# Fitting a minibinder to universal stress protein YxiE

This site on YxiE, a universal stress protein from Bacillota, poses a mixed chemical problem. Acidic side chains, greasy methionines and exposed loop backbone all need suitable partners from one 70-residue, three-helix binder. Every structure and binding effect described here is computed, not measured.

Target: MLCSKILVAYDGSDLSERSLEKAIEIAQMNAAIEMDILYTVDIPRTPYIVEDAFNSMQASMHQHGDDILAEAKAKLSSIENTFRFFKTEGQASQVILEHAEQHGCDLIVMGSRGLSGVKELLGSVSHHVVQYSSIPVFIVK

Starting binder: SKEKVKELAKLTKEKYKELLELIKDPKSKRRMIKFIRRLFKEKVKPAKDPEKAAKIALGIVDMMLYLARQ

Predicted complex (target, then binder):
Amino acid sequence: MLCSKILVAYDGSDLSERSLEKAIEIAQMNAAIEMDILYTVDIPRTPYIVEDAFNSMQASMHQHGDDILAEAKAKLSSIENTFRFFKTEGQASQVILEHAEQHGCDLIVMGSRGLSGVKELLGSVSHHVVQYSSIPVFIVK
Amino acid sequence: SKEKVKELAKLTKEKYKELLELIKDPKSKRRMIKFIRRLFKEKVKPAKDPEKAAKIALGIVDMMLYLARQ
């Protein structure tokens, strides 16, 4: 009715924890609702990163994401809904939009901001997702 | 050169201070500190050339700051 497959963008921040909690509330209305929990691994080439550092960071960034997703998994241990965990490399807003399309998600749940927790109503990732999503986006503040 | 290493270290310290100030959530801040400390131990400390070590440290902090701003 409201949705059948929820995409939850999760980065382990307090706001993303609240986003996951809200998505769980929605999913518990109907056991048939499925959830995809998505962590984005972004390894940008910035002006100061040298090639050796960039190449060696990949495993560390992936392990960091695994640790963060394990926290989300613990919160889902008691619900009966189907949920899946994804760790996907790329720019966060693009990864989120592409995942929703490719996996048939019909609702995106995400925080208004990432780790900074900050000063604008929307961070750059949530702003881009809201602007370009073809499906409803539930922004958690 | 020793001057280059000092320049890179100063920039790294400035960016690290900015990164930690940007992250307001105490849990996320502690996680970032632990993660960067581990990266320095694993990637920076083993580099024998001081200029290379300074460049790796700066790259790590700059990347984390860029990501935190997203």
């Amino acid at each position: 009715m409201l949705c059948s497959k929820i995409l939850v963008a999760y980065d382990g921040s307090d706001l993303s924890e609240r986003s996951l909690e809200k998505a769980i509330e929605i999913a518990q209305m109907n056991a048939a609702i499925e959830m995809d929990i998505l962590y984005t691994v972004d390894i940008p080439r910035t002006p100061y990163i040298v090639e050796d550092a960039f190449n060696s960071m990949q495993a560390s960034m992936h392990q960091h994401g695994d640790d963060i997703l394990a926290e989300a998994k613990a919160k889902l241990s008691s619900i009966e809904n189907t949920f899946r965990f994804f760790k996907t490399e790329g720019q966060a807003s693009q990864v989120i939009l592409e995942h929703a399309e490719q996996h048939g998600c019909d609702l995106i749940v995400m925080g208004s901001r990432g780790l900074s927790g900050v000063k604008e109503l929307l961070g750059s990732v949530s702003h881009h997702v809201v602007q370009y999503s073809s499906i409803p986006v539930f922004i958690v503040k | 050169s020793k001057e280059k290493v000092k320049e890179l270290a100063k920039l790294t310290k400035e960016k690290y201070k900015e990164l930690l100030e940007l992250i307001k959530d105490p849990k996320s801040k502690r996680r970032m500190i632990k993660f960067i400390r581990r990266l320095f131990k694993e990637k920076v400390k083993p580099a024998k050339d001081p200029e290379k070590a300074a460049k790796i440290a700066l790259g790590i902090v700059d990347m984390m700051l860029y990501l935190a701003r997203q």

Each step modifies the running best, initially this binder, and its replacements are discarded unless stated otherwise. Residues belong to the binder unless labelled as the target's.

## Leu19Ala + Lys43Leu + Ala47Val + Leu67Pro

Problem: Lys43 hydrogen-bonds to target Ser56, Leu67 rests against target Asp42 and Pro44, and the other two lack steady contacts. Do these replacements loosen the hold?

Solution: Yes, the predicted hold is far weaker. Leu43 reaches target Met57, but Pro67 loses both partners. Proline may distort the third helix, though its effect is not isolated.

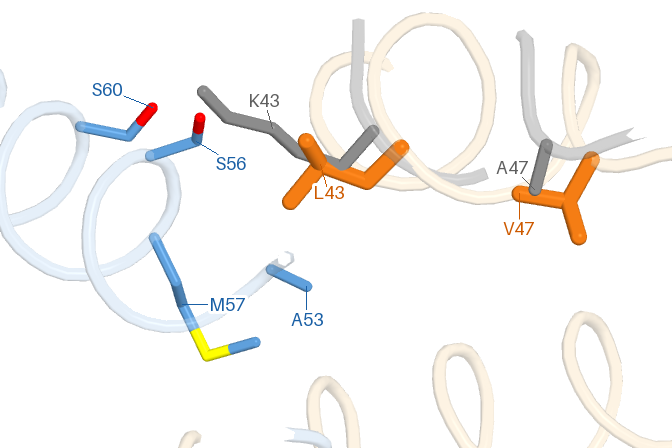
Lys43Leu + Ala47Val near target Ser56 and Met57, with old side chains gray, new ones orange and target residues blue. Each close-up shows one of several predicted models, with close polar atoms joined by dashes; the description keeps to bonds found in a majority of the models.

## Asp25Gly + Arg31Asn + Lys43Ile + Ile60Thr

Problem: Arg31 bonds to target Gly12 and Glu71. Asp25 meets target Asp14, Lys43 meets target Ser56, and Ile60 grazes target Met57. Does this set leave binding intact?

Solution: No, predicted binding suffers badly. Thr60 settles against target Met57, but Asn31 appears too short to maintain arginine's contacts.

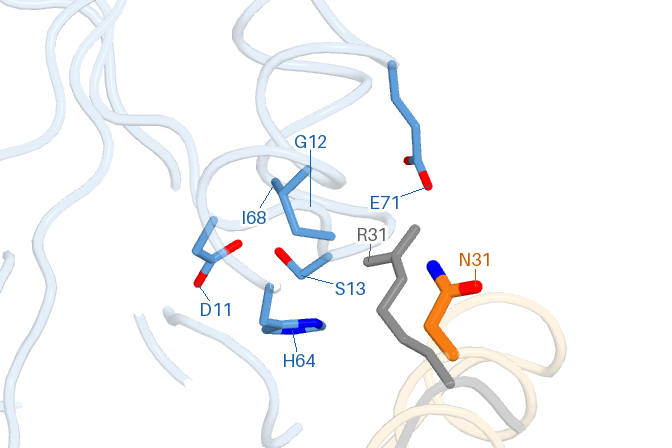
Arg31Asn near target Gly12, His64, Ile68 and Glu71.

## Asp62Met + Gln70Ile

Problem: Asp62 hydrogen-bonds to target Thr46, and the backbone of terminal Gln70 bonds to target Ser124. Do greasier residues stick better?

Solution: No, predicted binding is far worse. The binder cannot be placed reliably, so contacts offer no explanation.

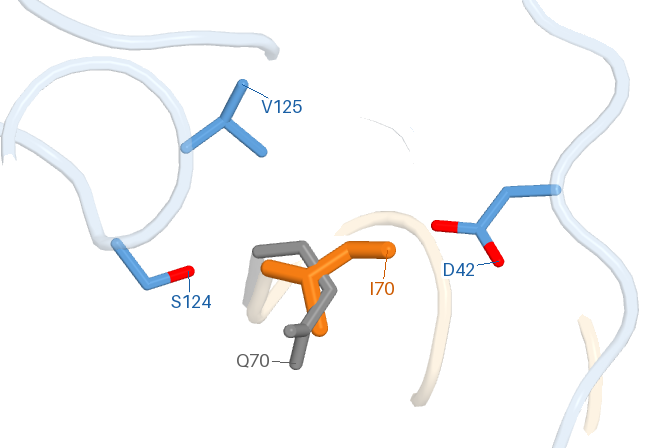
Gln70Ile near target Asp42, Ser124 and Val125.

## Arg31Asn + Glu42Arg

Problem: On the second helix, Arg31 forms a salt bridge with target Glu71, while Glu42 brushes target Ser60. Is this pair of replacements favorable or unfavorable?

Solution: Strongly unfavorable in the prediction, with no dependable bound structure. An arginine elsewhere apparently cannot stand in for Arg31, though either replacement could be responsible.

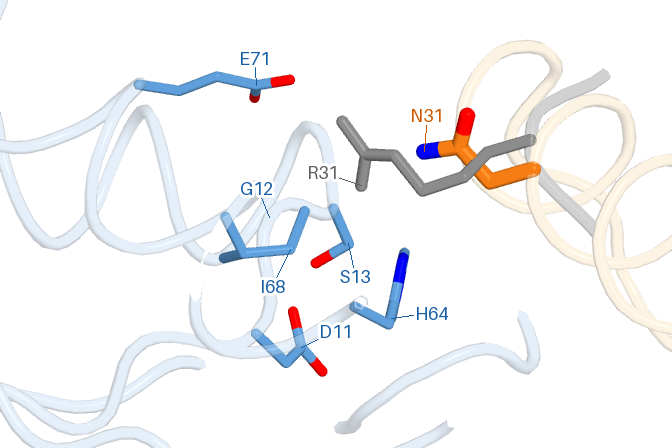
Arg31Asn beside target Gly12, His64 and Glu71.

## Phe35Leu + Ile60Thr + Asp62Asn + Leu67Ile

Problem: Phe35 lies across target Ser60, Met61 and His64. Ile60 grazes target Met57, while Asp62 and Leu67 meet the target loop around Pro44. Improvement or liability?

Solution: A large predicted liability. No convincing arrangement emerges, so the loss cannot be traced to one position.

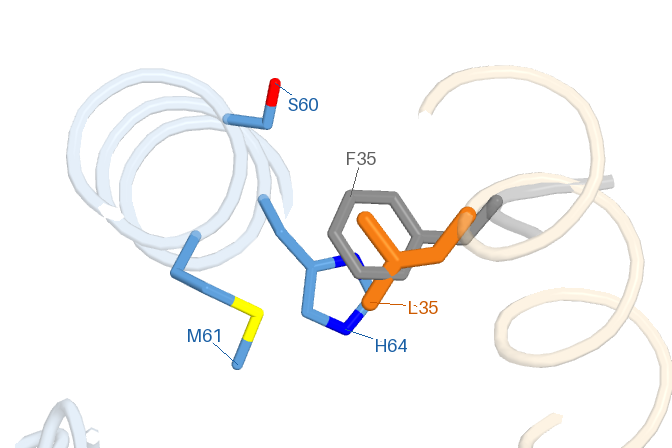
Phe35Leu near target Ser60, Met61 and His64.

## Leu22Gln + Met32Val + Phe35Tyr + Tyr66Ser

Problem: Leu22 touches target Ser116, Met32 skims target Leu115, Phe35 covers target Met61, and Tyr66 contacts target Pro44 and Thr46. True or false: this set strengthens binding.

Solution: False; predicted binding is far weaker and the binder's placement uncertain. Losing nonpolar surface at several positions is one possible cause.

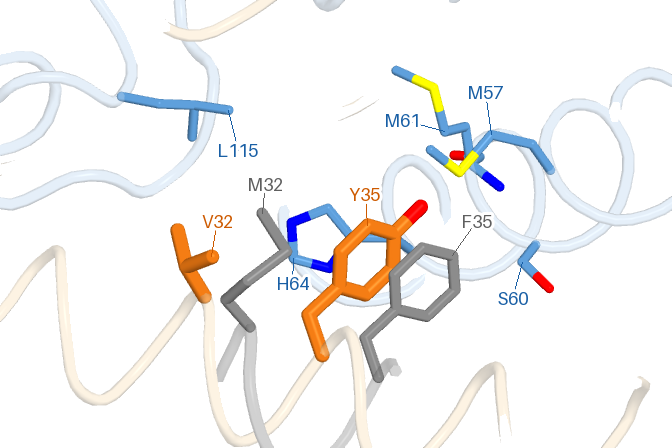
Phe35Tyr + Met32Val near target Met61, His64 and Leu115.

## Lys55Arg + Leu67Asn

Problem: On the third helix, Lys55 touches target Val50, and Leu67 touches target Asp42 and Pro44. Does replacing them reduce the hold?

Solution: No, the predicted hold becomes firmer, making this the running best. Arg55 keeps the same partner, while Asn67 hydrogen-bonds to the backbone of target Asp42. An amide plausibly suits exposed backbone better than leucine does, although arginine may contribute.

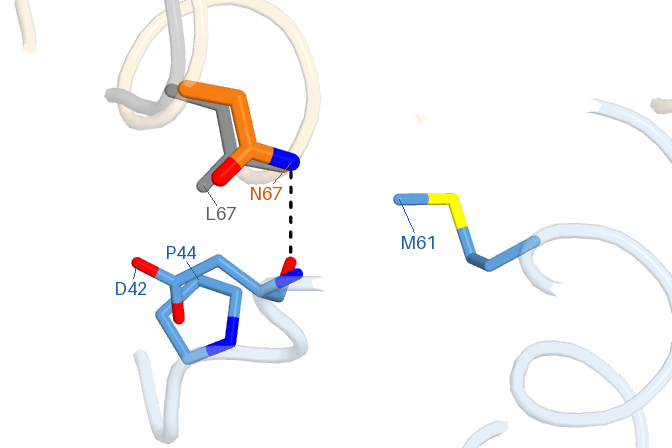
Leu67Asn near target Asp42, Pro44 and Met61.

## Met63Ile

Problem: Met63, on the third helix, nestles among target Ile43, Pro44, Ile49, Met57 and Met61. Does isoleucine leave binding intact?

Solution: Yes, and predicted binding improves, so it is kept. Ile63 contacts target Pro44, Thr46 and Met57. Tyr66 gains a hydrogen bond to target Asp42, and Lys43 gains bonds to target Ser56 and Ser60. The stiffer, branched side chain may seat the helices better.

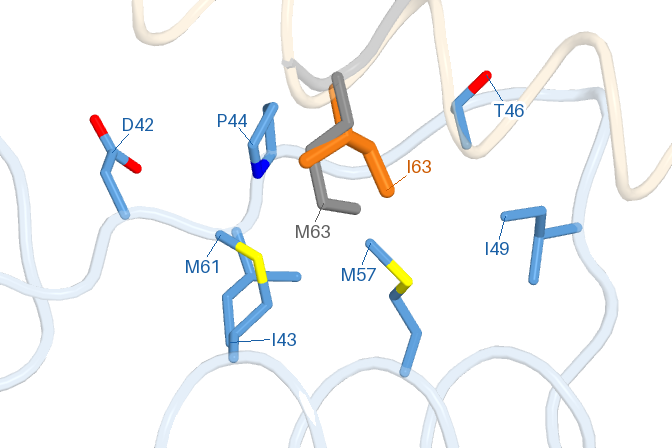
Met63Ile among target Pro44, Thr46, Met57 and Met61.

## Ile56Leu

Problem: Ile56, on the third helix, leans on target Ala53. Does leucine stick better?

Solution: No, predicted binding stays roughly where it was. Leu56 touches target Ile49 instead, apparently an even exchange of nonpolar partners.

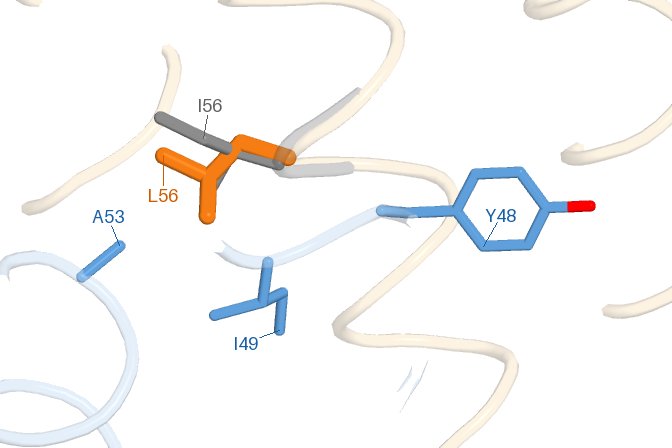
Ile56Leu near target Tyr48, Ile49 and Ala53.

## Arg37Gln

Problem: Arg37, on the second helix, has no lasting target contact. Is glutamine favorable or unfavorable?

Solution: Neither; the prediction looks neutral. Gln37 also finds no partner, suggesting that this charge matters little to the interface.

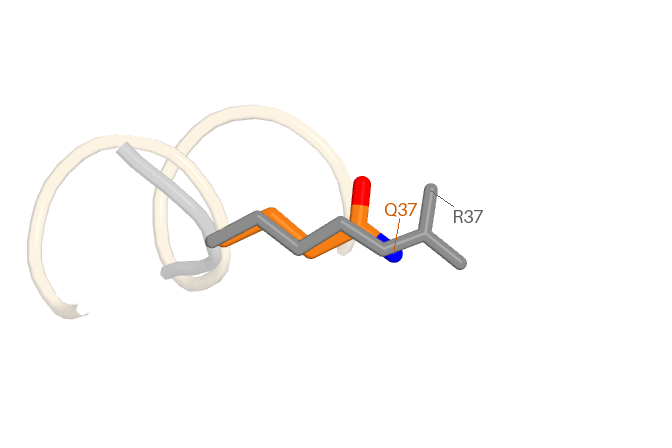
Arg37Gln, with no target residue close enough to draw.

## Lys24Glu + Ser28Thr

Problem: Loop residue Lys24 touches target Gly117, while Ser28 skims target Gly12, Ser13 and Leu115. Do the replacements help, or are they a liability?

Solution: They are a predicted liability. Thr28 meets target Leu115, but Glu24 scarcely makes contact and Asp25 loses its hydrogen bond to target Asp14. Extra negative charge may suit this acidic neighborhood poorly.

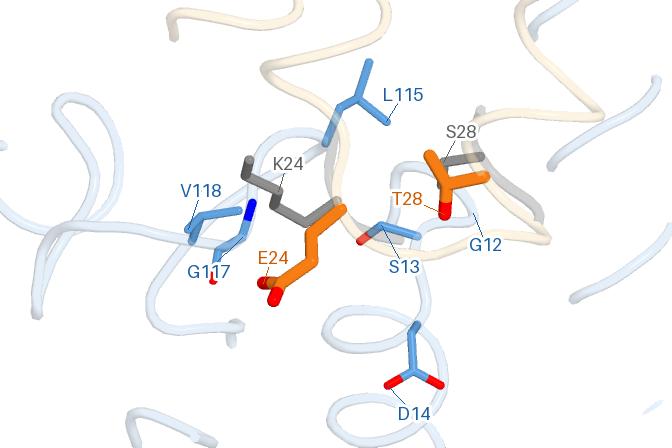
Lys24Glu + Ser28Thr near target Asp14, Leu115 and Gly117.

## Leu11Arg + Ile56Val

Problem: Leu11, on the first helix, grazes target Tyr48, and Ile56 contacts target Ala53. True or false: this pair strengthens binding.

Solution: False; predicted binding falls sharply. Arg11 hydrogen-bonds to target Tyr48, but Val56 hardly reaches the target, and Lys43 and Asp62 lose hydrogen bonds. The binder may have shifted unfavorably.

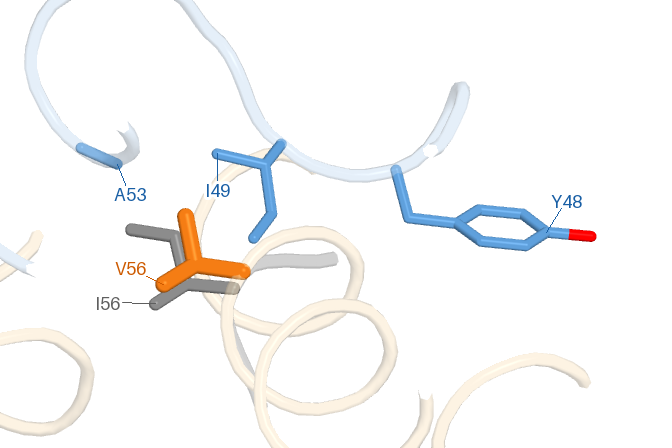
Ile56Val beside target Tyr48, Ile49 and Ala53.

## Phe40Met + Lys43Leu + Ala47Glu + Leu58Lys

Problem: Lys43 hydrogen-bonds to target Ser56 and Ser60, Leu58 touches target Tyr48, and the others lack steady contacts. Does this set weaken the hold?

Solution: No, the predicted hold tightens, and all four carry forward. Leu43 lies against target Ser56 and Met57, Lys58 retains target Tyr48, and Glu42 now bonds to target Ser60. Leucine plausibly suits the methionine, but it also appeared in the unsuccessful first step and cannot take sole credit.

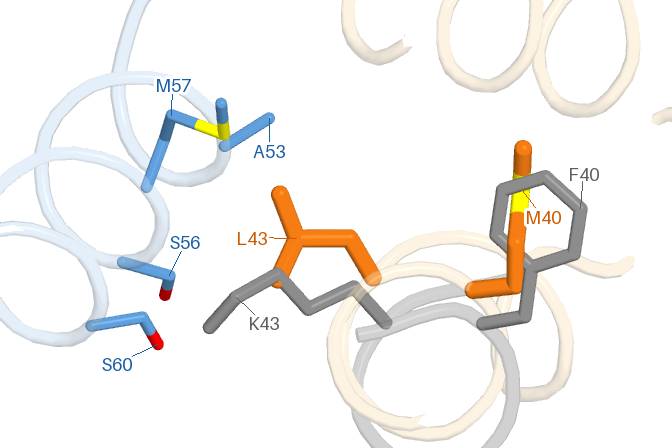
Lys43Leu + Phe40Met near target Ser56, Met57 and Ser60.

## Phe35Leu + Leu43Lys

Problem: Phe35 spans target Ser60, Met61 and His64, and Leu43 covers target Ser56 and Met57. Does binding survive their replacement intact?

Solution: No, predicted binding is severely impaired. Leu35 retains only target His64, and Lys43 only target Ser56. Reduced contact with both methionines probably contributes.

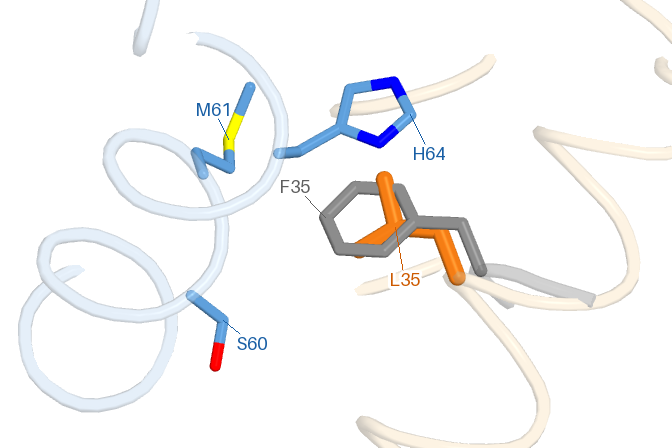
Phe35Leu beside target Ser60, Met61 and His64.

## Arg55Gln + Ile60Val

Problem: Arg55 now rests on target Tyr48, while Ile60 brushes target Ile49 and Met57. Does this pair make the binder stick better?

Solution: No, predicted binding hardly moves. Both replacements preserve those contacts, suggesting that position 55 does not need its charge.

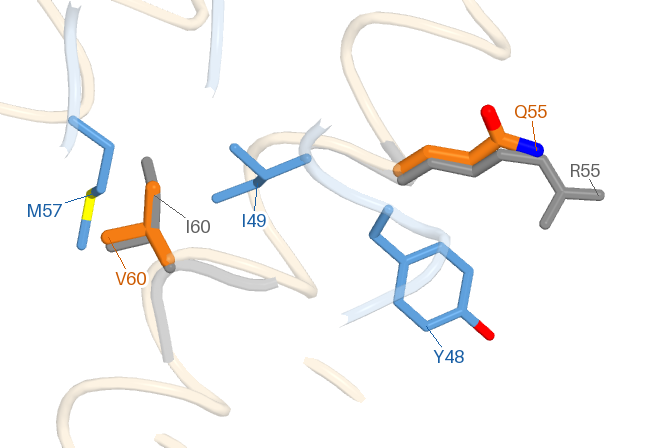
Arg55Gln + Ile60Val near target Tyr48, Ile49 and Met57.

## Asp62Lys

Problem: Asp62, on the third helix, now only grazes target Tyr48. Is reversing its charge favorable or unfavorable?

Solution: Unfavorable for predicted binding, although Lys62 makes fuller contact with that tyrosine. The contacts do not explain the loss; repulsion from nearby Lys58 is one possibility.

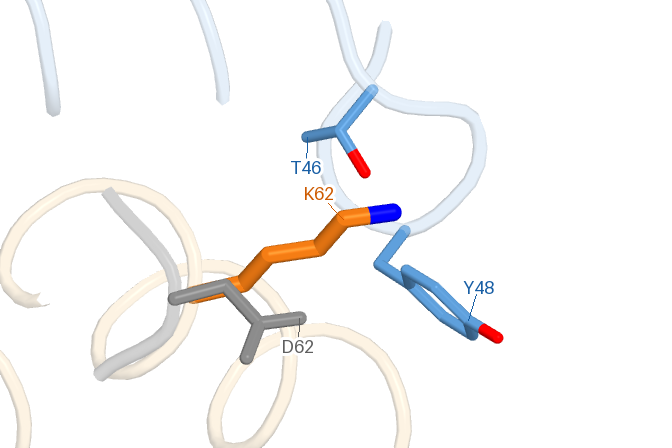
Asp62Lys near target Thr46 and Tyr48.

## Phe35Leu + Arg38Tyr + Arg55Ala + Ile56Ala

Problem: Phe35 covers target Ser60, Met61 and His64, and Arg38 skims target Gln63. Arg55 contacts target Tyr48, which Ile56 grazes. Improvement or liability?

Solution: A predicted liability. Tyr38 reaches target Ser60 and Ala55 retains target Tyr48, but Leu35 keeps only target His64, and Leu43 leaves target Met57. Poorer methionine coverage again seems a likely cause.

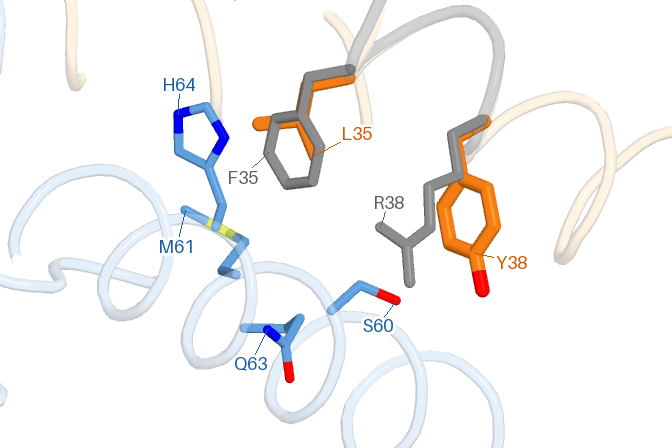
Phe35Leu + Arg38Tyr near target Ser60, Met61, Gln63 and His64.

## The resulting binder

The overall best carries Phe40Met + Lys43Leu + Ala47Glu + Lys55Arg + Leu58Lys + Met63Ile + Leu67Asn. It is predicted to bind far better than the start, with a confidently modelled interface.

Final binder: SKEKVKELAKLTKEKYKELLELIKDPKSKRRMIKFIRRLMKELVKPEKDPEKAARIAKGIVDIMLYNARQ

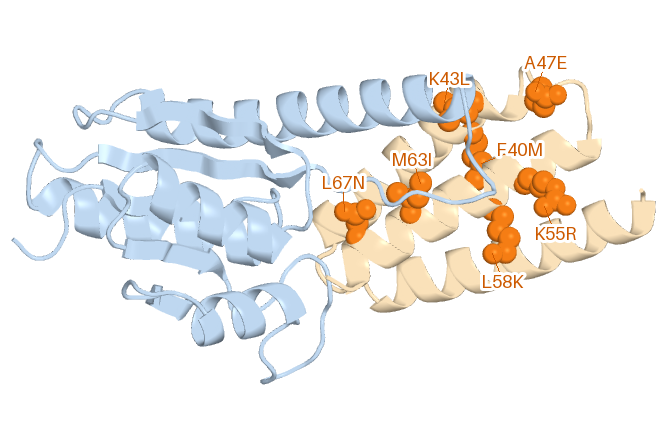
The final complex, with the target pale blue, the binder pale orange and changed side chains as orange spheres.

## What YxiE wants from a binder

The predictions favor nonpolar coverage of target Met57 and Met61 by aromatic Phe35, Leu39, Leu43, branched Ile63 and Met64. Of the gains, only Met63Ile is demonstrated alone.

Around that core, they favor long, positive Lys27 and Arg31 facing the acidic patch of target Glu17 and Glu71. Hydrogen-bond donors Tyr66 and Asn67 suit target Asp42, while the backbone of Gln70 meets target Ser124 and Val125.

Gln37, Leu56, and Gln55 with Val60 appear tolerated. The predictions argue against lysine at 62 and, less conclusively because the replacements came in groups, against shortening Arg31, Phe35 or Ile56, adding negative charge at 24, or placing proline at 67.